A binder for this site has to handle charge and grease side by side. The target, a cytochrome c domain-containing protein from Pseudomonadota, presents loops and helices where lysines and aspartates lie among isoleucines, valines and prolines. Covering the nonpolar surface risks stripping water from charged groups, which then need partners.

Target sequence: MVKFSCMLVLSLSMSNAFAMDDAAILEQGRKLFQTDADPACAICHTLADAGTKGKIGPVLDVLKPSEERVLNALKNGKGGMPPFVDHLTADQMKILAKYVSTVTGGNNP

Starting antibody Fv: VH: QVQLVQSGAEVKKPGASVKVSCKGSGYTFTDYWIHWVRQAPGQRLEWIGEIFPLLDTTKYNQKFKGRVTLTVDISASTAYMELSSLRSEDTAVYYCARLDTSDDLTALDIWGQGTLVTVSS VL: DVVMTQSPLSLPVTPGEPASISCRSSQSLLRRFGFKSLNWYLQKPGQSPQLLIYGVSNRASGVPDRFSGSGSGTDFTLKISRVEAEDVGVYYCMQISPDTDTFGQGTKVEIK

Predicted complex (target, then binder):
């Protein structure tokens, strides 16, 4: 009884932690995209999930960038988009990359 | 071969409405913003608004105070601009143009041929 | 709103000579990250506008190298190193911002 209860609790805890971690990542990414990055991604990019209408840069729903493509653009810049290494932490860049690729379907060609 | 083709010239009376069409070809119509710009005789180019066909997202110049409505028909690869409550000051050539944001190149790269709208009594 | 002001408004030129058109914005177009959103168009007589220069200094496809753009902040310049008869028309600078697009008044280039 106790051994099976411990395994069941660990299984449920891991499942709940995984689901909450994914939802928390998406919520954090949405906030970074909308307002908290400097400059905010919303100023330049349209992304339907974030409700943004920026026209200066590519429409991300069309571009459907992979997680690696987003992360590379944030680290190194691309064209008129500057690098963000002095404005975002490595974890924030990973969160944005996961968020954008997930909500546009960029990891599922 | 990428082109935007607009509907023909129109003559309208004050208070009427006009709807100008803009058909895109040679590219994926839903992937680009379509801007609308007008030019009254002897005047500068004036931005009216823009639409993103895939998402039906619109932005408007506040000068037009809700007199303008932008729509698309994706199946026809056609954008529309409707301007209501026409005044003589609305006499202009109306253009549609495609905004290219690829590779962070933000410019109106392809323009329609223009549609003359004349508003006279 | 960003106001774009061109100078001169009329520019008579002799073929083979250089021409220069100034464009000034009421607000800086230089962003903290070096973002640029200034373009140049040529409207030949009876035609729709055509893109010449994008991103301040980049020539559009098919545009001859006698055309060049420069500037930053609020002050921008289009230069034609040697004007040809086919270059007549009205030149517009244009800015794109998140909320509005605005054009300069136009500079009419004509042969003397």
């Amino acid at each position: 009884m106790v051994k099976f209860s411990c395994m069941l609790v660990l299984s449920l805890s891991m499942s709940n932690a995984f689901a909450m971690d994914d939802a928390a990542i998406l919520e954090q990414g949405r906030k970074l995209f909308q307002t908290d990055a400097d400059p905010a991604c919303a100023i330049c990019h349209t992304l339907a999930d974030a409700g943004t209408k920026g026209k200066i840069g590519p429409v991300l729903d069309v571009l459907k960038p992979s997680e690696e493509r987003v992360l590379n653009a944030l680290k190194n810049g691309k064209g008129g988009m500057p690098p963000f290494v002095d404005h975002l932490t490595a974890d924030q860049m990973k969160i944005l990359a996961k968020y954008v690729s997930t909500v546009t379907g960029g990891n599922n060609p | 071969q990428v082109q935007l083709v607009q509907s023909g010239a129109e003559v309208k009376k004050p208070g009427a409405s006009v709807k100008v069409s803009c058909k895109g070809s040679g590219y994926t119509f839903t992937d680009y913003w379509i801007h609308w710009v007008r030019q009254a005789p002897g005047q500068r180019l004036e931005w009216i608004g823009e639409i993103f066909p895939l998402l039906d997202t619109t932005k408007y110049n506040q000068k037009f105070k809700g007199r303008v409505t932008l729509t698309v028909d994706i199946s026809a690869s056609t954008a529309y601009m409707e301007l209501s409550s026409l005044r003589s000051e609305d006499t202009a050539v109306y253009y549609c143009a495609r905004l290219d944001t690829s590779d962070d190149l933000t410019a109106l790269d392809i323009w329609g041929q223009g549609t003359l709208v004349t508003v006279s009594s | 709103d960003v106001v774009m002001t061109q100078s001169p408004l009329s520019l008579p030129v002799t073929p083979g000579e250089p021409a220069s058109i100034s464009c000034r914005s009421s607000q800086s177009l230089l962003r903290r990250f070096g973002f640029k959103s200034l373009n140049w168009y040529l409207q030949k007589p009876g035609q729709s506008p055509q893109l010449l220069i994008y991103g301040v200094s980049n020539r559009a496809s098919g545009v001859p190298d006698r055309f060049s753009g420069s500037g930053s902040g609020t002050d921008f310049t289009l230069k034609i190193s040697r004007v040809e008869a086919e270059d007549v028309g009205v030149y517009y600078c244009m800015q794109i911002s998140p909320d509005t697009d605005t054009f300069g008044q136009g500079t009419k280039v004509e042969i003397k």

Structures and effects on binding are all computed, not measured, and reflect how a structure prediction model judges the interface. Numbering is sequential along each chain. Antibody residues are marked heavy or light, and all others belong to the target. The parent is the best design so far, and only mutations that improve on it are kept.

## Trial 1: heavy 52

Heavy F52 in CDR-H2 rests on V59 and V62. What does heavy F52W do?

Predicted affinity is much lower. No reliable pose emerges, so it is only a guess that the larger ring fits badly among its present neighbors.

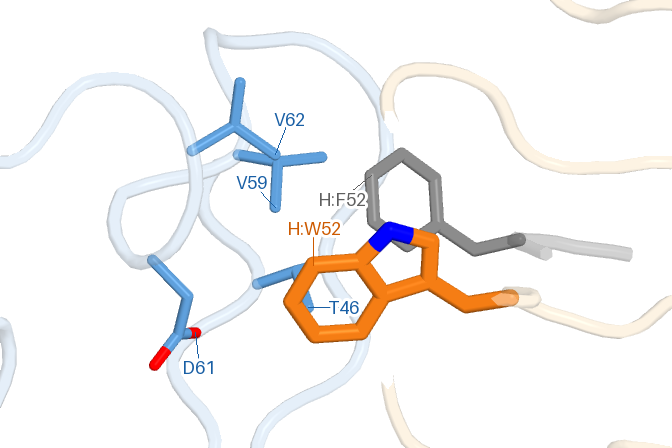
Heavy F52W near T46, V59, D61 and V62, with the old side chain gray, the new one orange and target residues blue. Dashes in these pictures mark polar contacts in a single prediction; only those that persist from model to model count as bonds in the text.

## Trial 2: light 37

Light S37 in CDR-L1 makes no lasting target contact. Does light S37I matter?

The variant is a better predicted binder and becomes the parent. The isoleucine reaches I56, probably burying nonpolar surface that serine leaves uncovered.

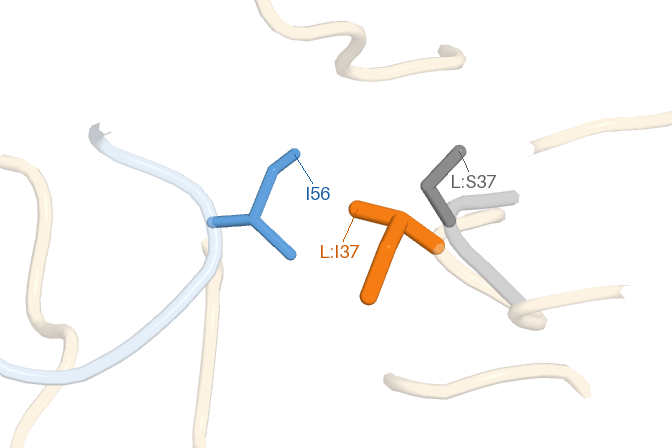
Light S37I beside I56.

## Trial 3: light 33

In this parent, light F33 in CDR-L1 only grazes P39. How does light F33W fare?

Predicted affinity is essentially unchanged. Tryptophan spreads over P39, C44 and P82, but the wider contact brings no evident benefit.

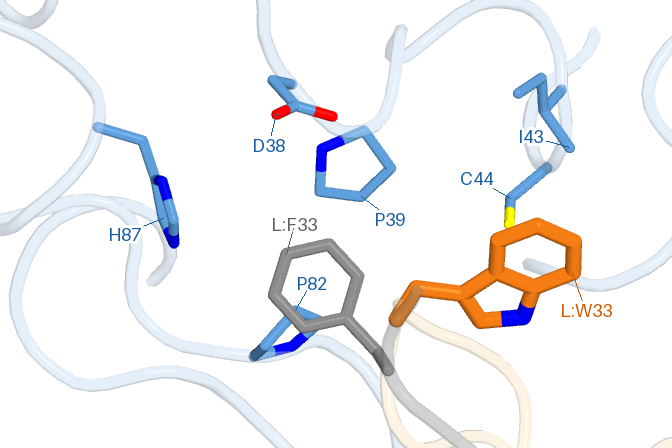
Light F33W with P39, C44, P82 and nearby target residues.

## Trial 4: light 33 again

What about light F33Y, which adds a hydroxyl to the ring grazing P39?

The mutation is computed to be neutral. Tyrosine sits against P39, and the position seems tolerant of different aromatics.

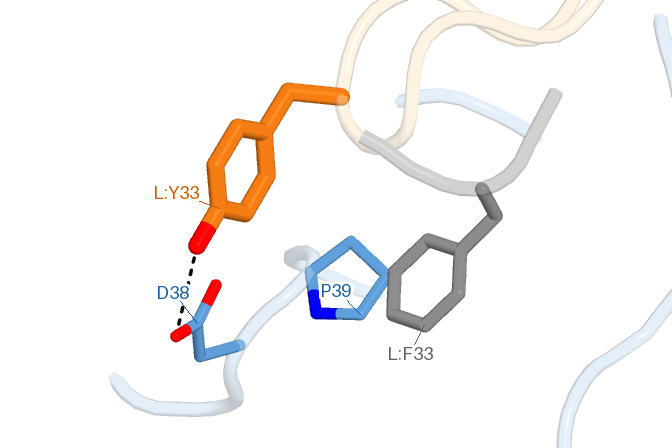
Light F33Y near D38 and P39, with the parent overlaid on the new pose.

## Trial 5: light 35

Light F35 in CDR-L1 lies against C44, G80 and M81. What follows from light F35M?

The variant is a comparable predicted binder. Methionine meets I43 instead, suggesting that one nonpolar contact can replace another here.

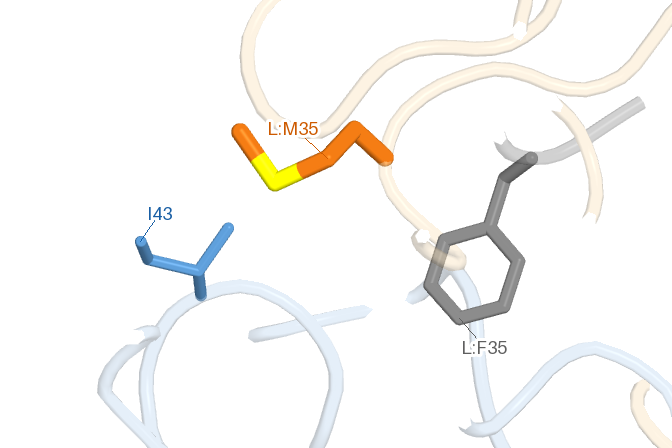
Light F35M near I43, with the parent overlaid on the new pose.

## Trial 6: light 35, 97 and 98

While light F35 covers C44, G80 and M81, in CDR-L3 light S97 brushes K55 and I56, and light P98 contacts I43 and I56. What does light F35D+S97I+P98A do?

Predicted affinity is lower. Light I97 packs against I56, but light D35 and light A98 lose steady contact, and heavy K59 approaches the like-charged K55. Lost nonpolar packing is a plausible cause, though no single mutation can be blamed.

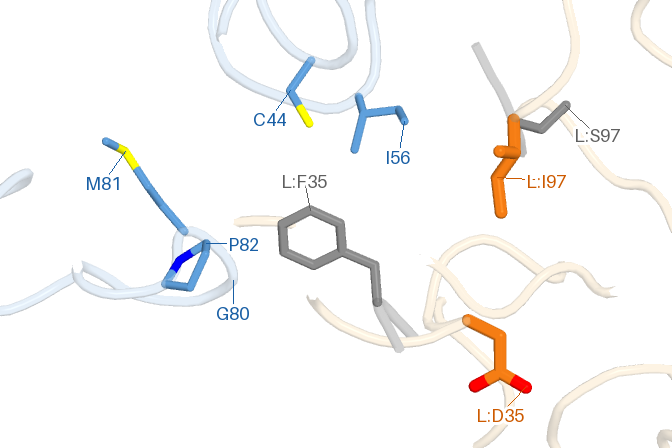
Light F35D+S97I with C44, I56, G80, M81 and P82.

## Trial 7: CDR-H3 and CDR-L1

Heavy L99 leans on K55, heavy T101 skims K55 through V59, and light R32 grazes P39. How does heavy L99P+T101L + light R32W compare?

It is a poorer predicted binder. The pose shifts, both heavy positions disengage, and light W32 only brushes I43. Hydrogen bonds to the K53 and I56 backbones disappear, perhaps because proline reshapes CDR-H3.

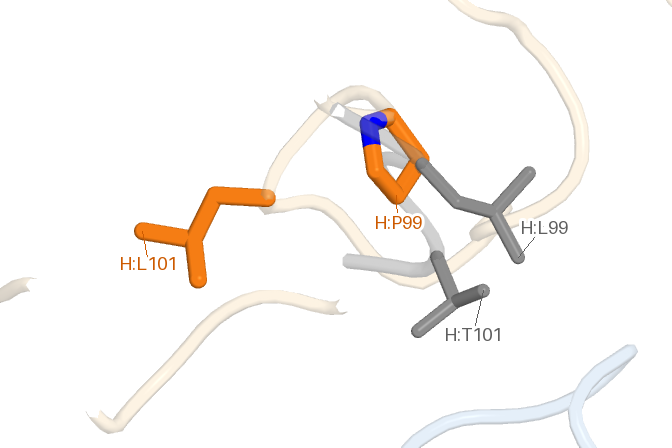
Heavy L99P+T101L, with the parent overlaid on the new pose and no target residue near enough to draw.

## Trial 8: CDR-H2

Heavy E50 forms a salt bridge with K55, heavy F52 contacts V59, and heavy T57 contacts K53. What comes of heavy E50A+F52W+T57W?

Predicted affinity stays about level. The salt bridge goes, but heavy W52 covers T46, A48, V59 and D61, while heavy W57 covers L47, A48, G51 and K53. New packing may offset the lost charge pair. Given trial 1, tryptophan's effect at heavy 52 apparently depends on its neighbors.

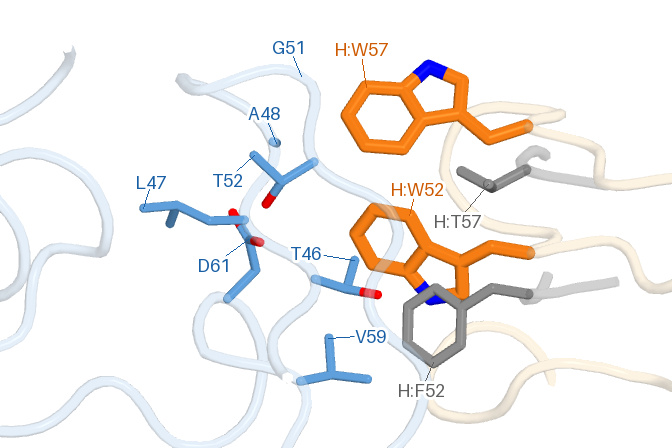
Heavy F52W+T57W with T46, L47, A48, G51, V59 and D61.

## Trial 9: heavy 106

Heavy T106 in CDR-H3 touches I56 and hydrogen-bonds to its backbone. What is the effect of heavy T106M?

It is computed to be unfavorable. Methionine keeps the packing but has no hydroxyl, so the missing hydrogen bond is the likely cost.

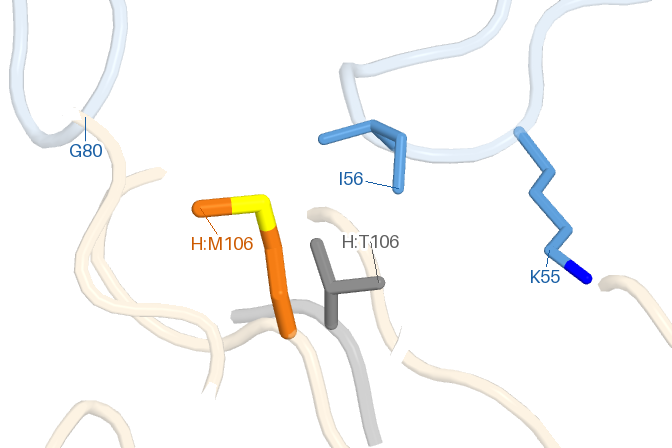
Heavy T106M near K55, I56 and G80.

## Trial 10: heavy 31

Heavy D31 in CDR-H1 sits against V62. How does heavy D31V perform?

Predicted affinity is lower. Valine still meets V62, so the local contact offers no explanation. Heavy K59 loses its hold on K53, which may reflect an indirect effect.

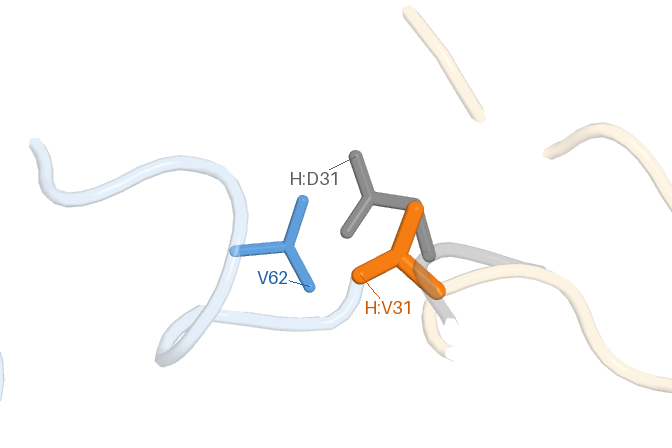
Heavy D31V beside V62.

## Trial 11: heavy 31 and 101, light 37

Heavy D31 contacts V62, heavy T101 skims K55 through V59, and light I37 contacts I56. What does heavy D31S+T101F + light I37Y yield?

The result is a poorer predicted binder. Heavy F101 settles on P58 and V59, and light Y37 retains I56, but heavy S31 hardly reaches V62. Losing the aspartate may contribute, as in trial 10, though it is not isolated here.

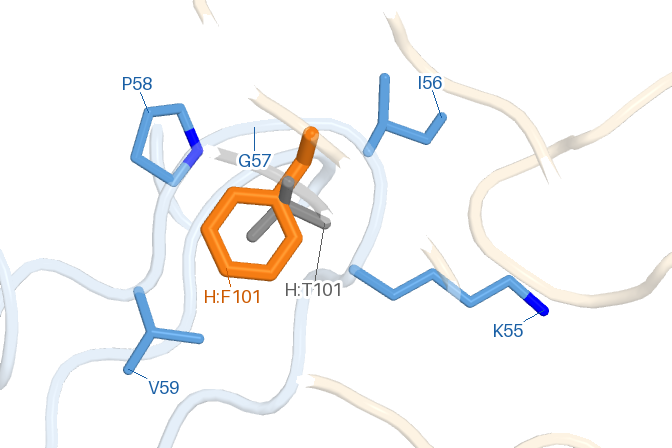
Heavy T101F along K55 through V59.

## Trial 12: light 98

Light P98 nestles against I43 and I56. What happens with light P98G?

The mutation is computed to be unfavorable. Glycine holds neither isoleucine, suggesting that the proline ring supplies useful packing and perhaps stiffens CDR-L3.

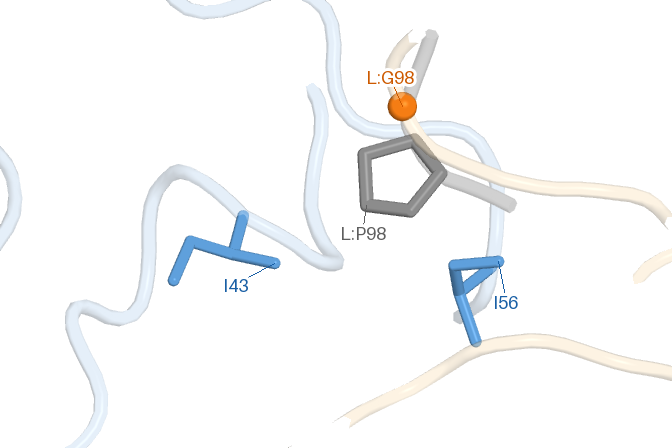
Light P98G with I43 and I56.

## Trial 13: heavy 33, 57 and 106

Heavy W33 lies on K55, heavy T57 on K53, and heavy T106 packs and hydrogen-bonds with I56. How does heavy W33Q+T57E+T106Y fare?

It is a far poorer predicted binder, with no dependable pose to interpret. Removing both an aromatic cover for K55 and the threonine's hydrogen bond could be responsible.

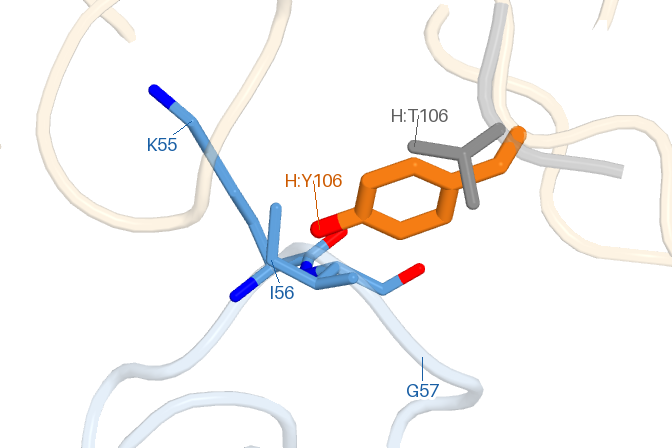
Heavy T106Y near K55, I56 and G57, with the variant overlaid on the parent's pose.

## Trial 14: heavy 33

What does heavy W33F do, placing a smaller ring where the CDR-H1 tryptophan meets K55?

Predicted affinity is much higher, and this variant becomes the parent. Phenylalanine keeps K55 and adds V59, while the heavy T58 backbone replaces heavy K59 as a hydrogen-bond partner for K53. The compact ring probably lets the target loop seat more snugly.

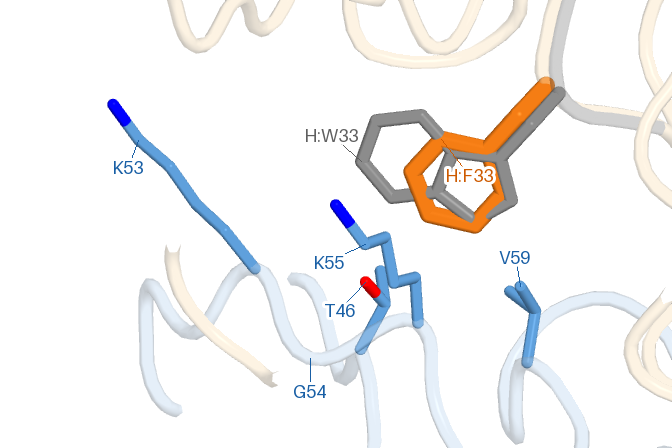
Heavy W33F with T46, K53, G54, K55 and V59.

## Trial 15: heavy 33 and 103, light 101

Heavy F33 contacts K55 and V59, heavy D103 grazes P58, and light D101 pairs with the charge of K55. What follows from heavy F33D+D103E + light D101E?

The combination is computed to be strongly unfavorable. Light E101 keeps its salt bridge, and heavy E103 gains others with R69 and K78. However, heavy D33 scarcely reaches K55, and heavy H35 loses it. Extra charge pairs apparently cannot replace the packing around this lysine.

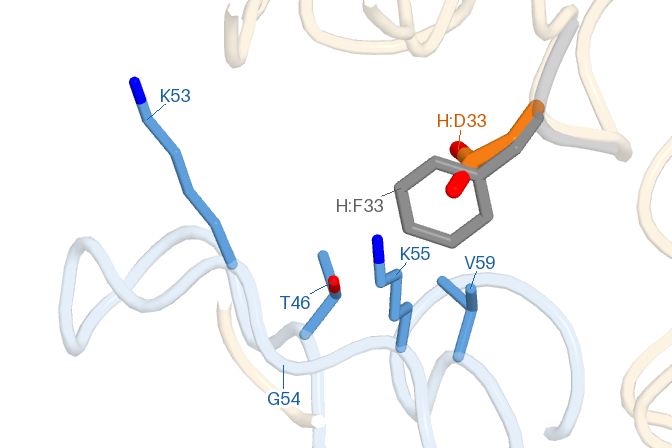
Heavy F33D with T46, K53, G54, K55 and V59.

## Trial 16: heavy 52 and 105, light 33

Heavy F52 now rests on T46 and V59, while heavy L105 and light F33 lack stable target contacts. What does heavy F52L+L105K + light F33W do?

It makes a better predicted binder, and all three mutations are kept. Heavy L52 retains T46 and V59, and heavy K105 remains unengaged. Light W33 covers P39, I43, C44 and P82, as light F35 gives up C44. The added packing may help, but light F33W alone is neutral in trial 3, so credit belongs to the combination.

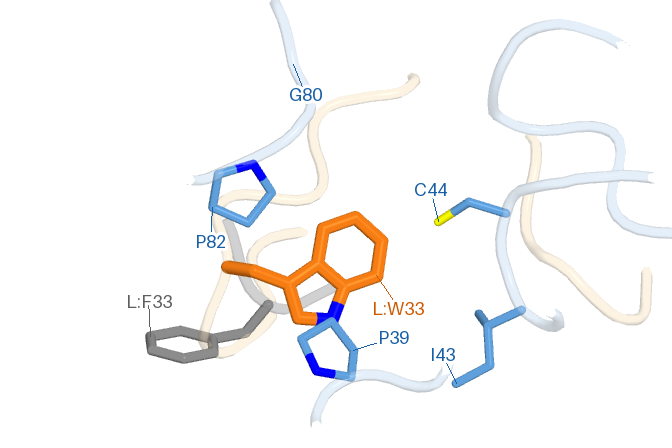
Light F33W with P39, I43, C44, G80 and P82.

## What the predictions favor

The best design carries heavy W33F+F52L+L105K and light F33W+S37I, and its predicted affinity is far higher than that of the start.

Final sequence: VH: QVQLVQSGAEVKKPGASVKVSCKGSGYTFTDYFIHWVRQAPGQRLEWIGEILPLLDTTKYNQKFKGRVTLTVDISASTAYMELSSLRSEDTAVYYCARLDTSDDKTALDIWGQGTLVTVSS VL: DVVMTQSPLSLPVTPGEPASISCRSSQSLLRRWGFKILNWYLQKPGQSPQLLIYGVSNRASGVPDRFSGSGSGTDFTLKISRVEAEDVGVYYCMQISPDTDTFGQGTKVEIK

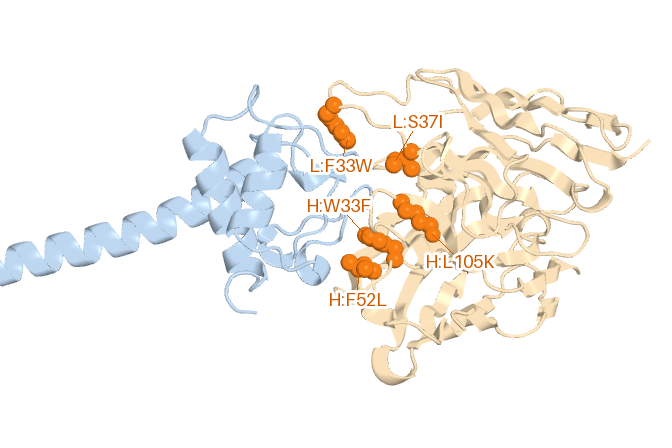
The final complex, with the target pale blue, the binder pale orange and side chains that differ from the start as orange spheres.

The modelled interface centers on K55 and I56. The predictions favor enclosing K55 with heavy F33, heavy H35 and heavy L99, while heavy E50 and light D101 answer its charge. At heavy 33, phenylalanine is much preferred to tryptophan. I56 suits nonpolar partners, light I37 and light P98, plus a hydrogen bond from heavy T106 to its backbone.

Toward the edges, the predictions favor keeping aspartate at heavy 31, and accept an aromatic at light 33, phenylalanine or methionine at light 35, and leucine or phenylalanine at heavy 52. They argue against tryptophan introduced alone at heavy 52, against shrinking light 98 and, on evidence from combined mutations only, against polar side chains at heavy 33.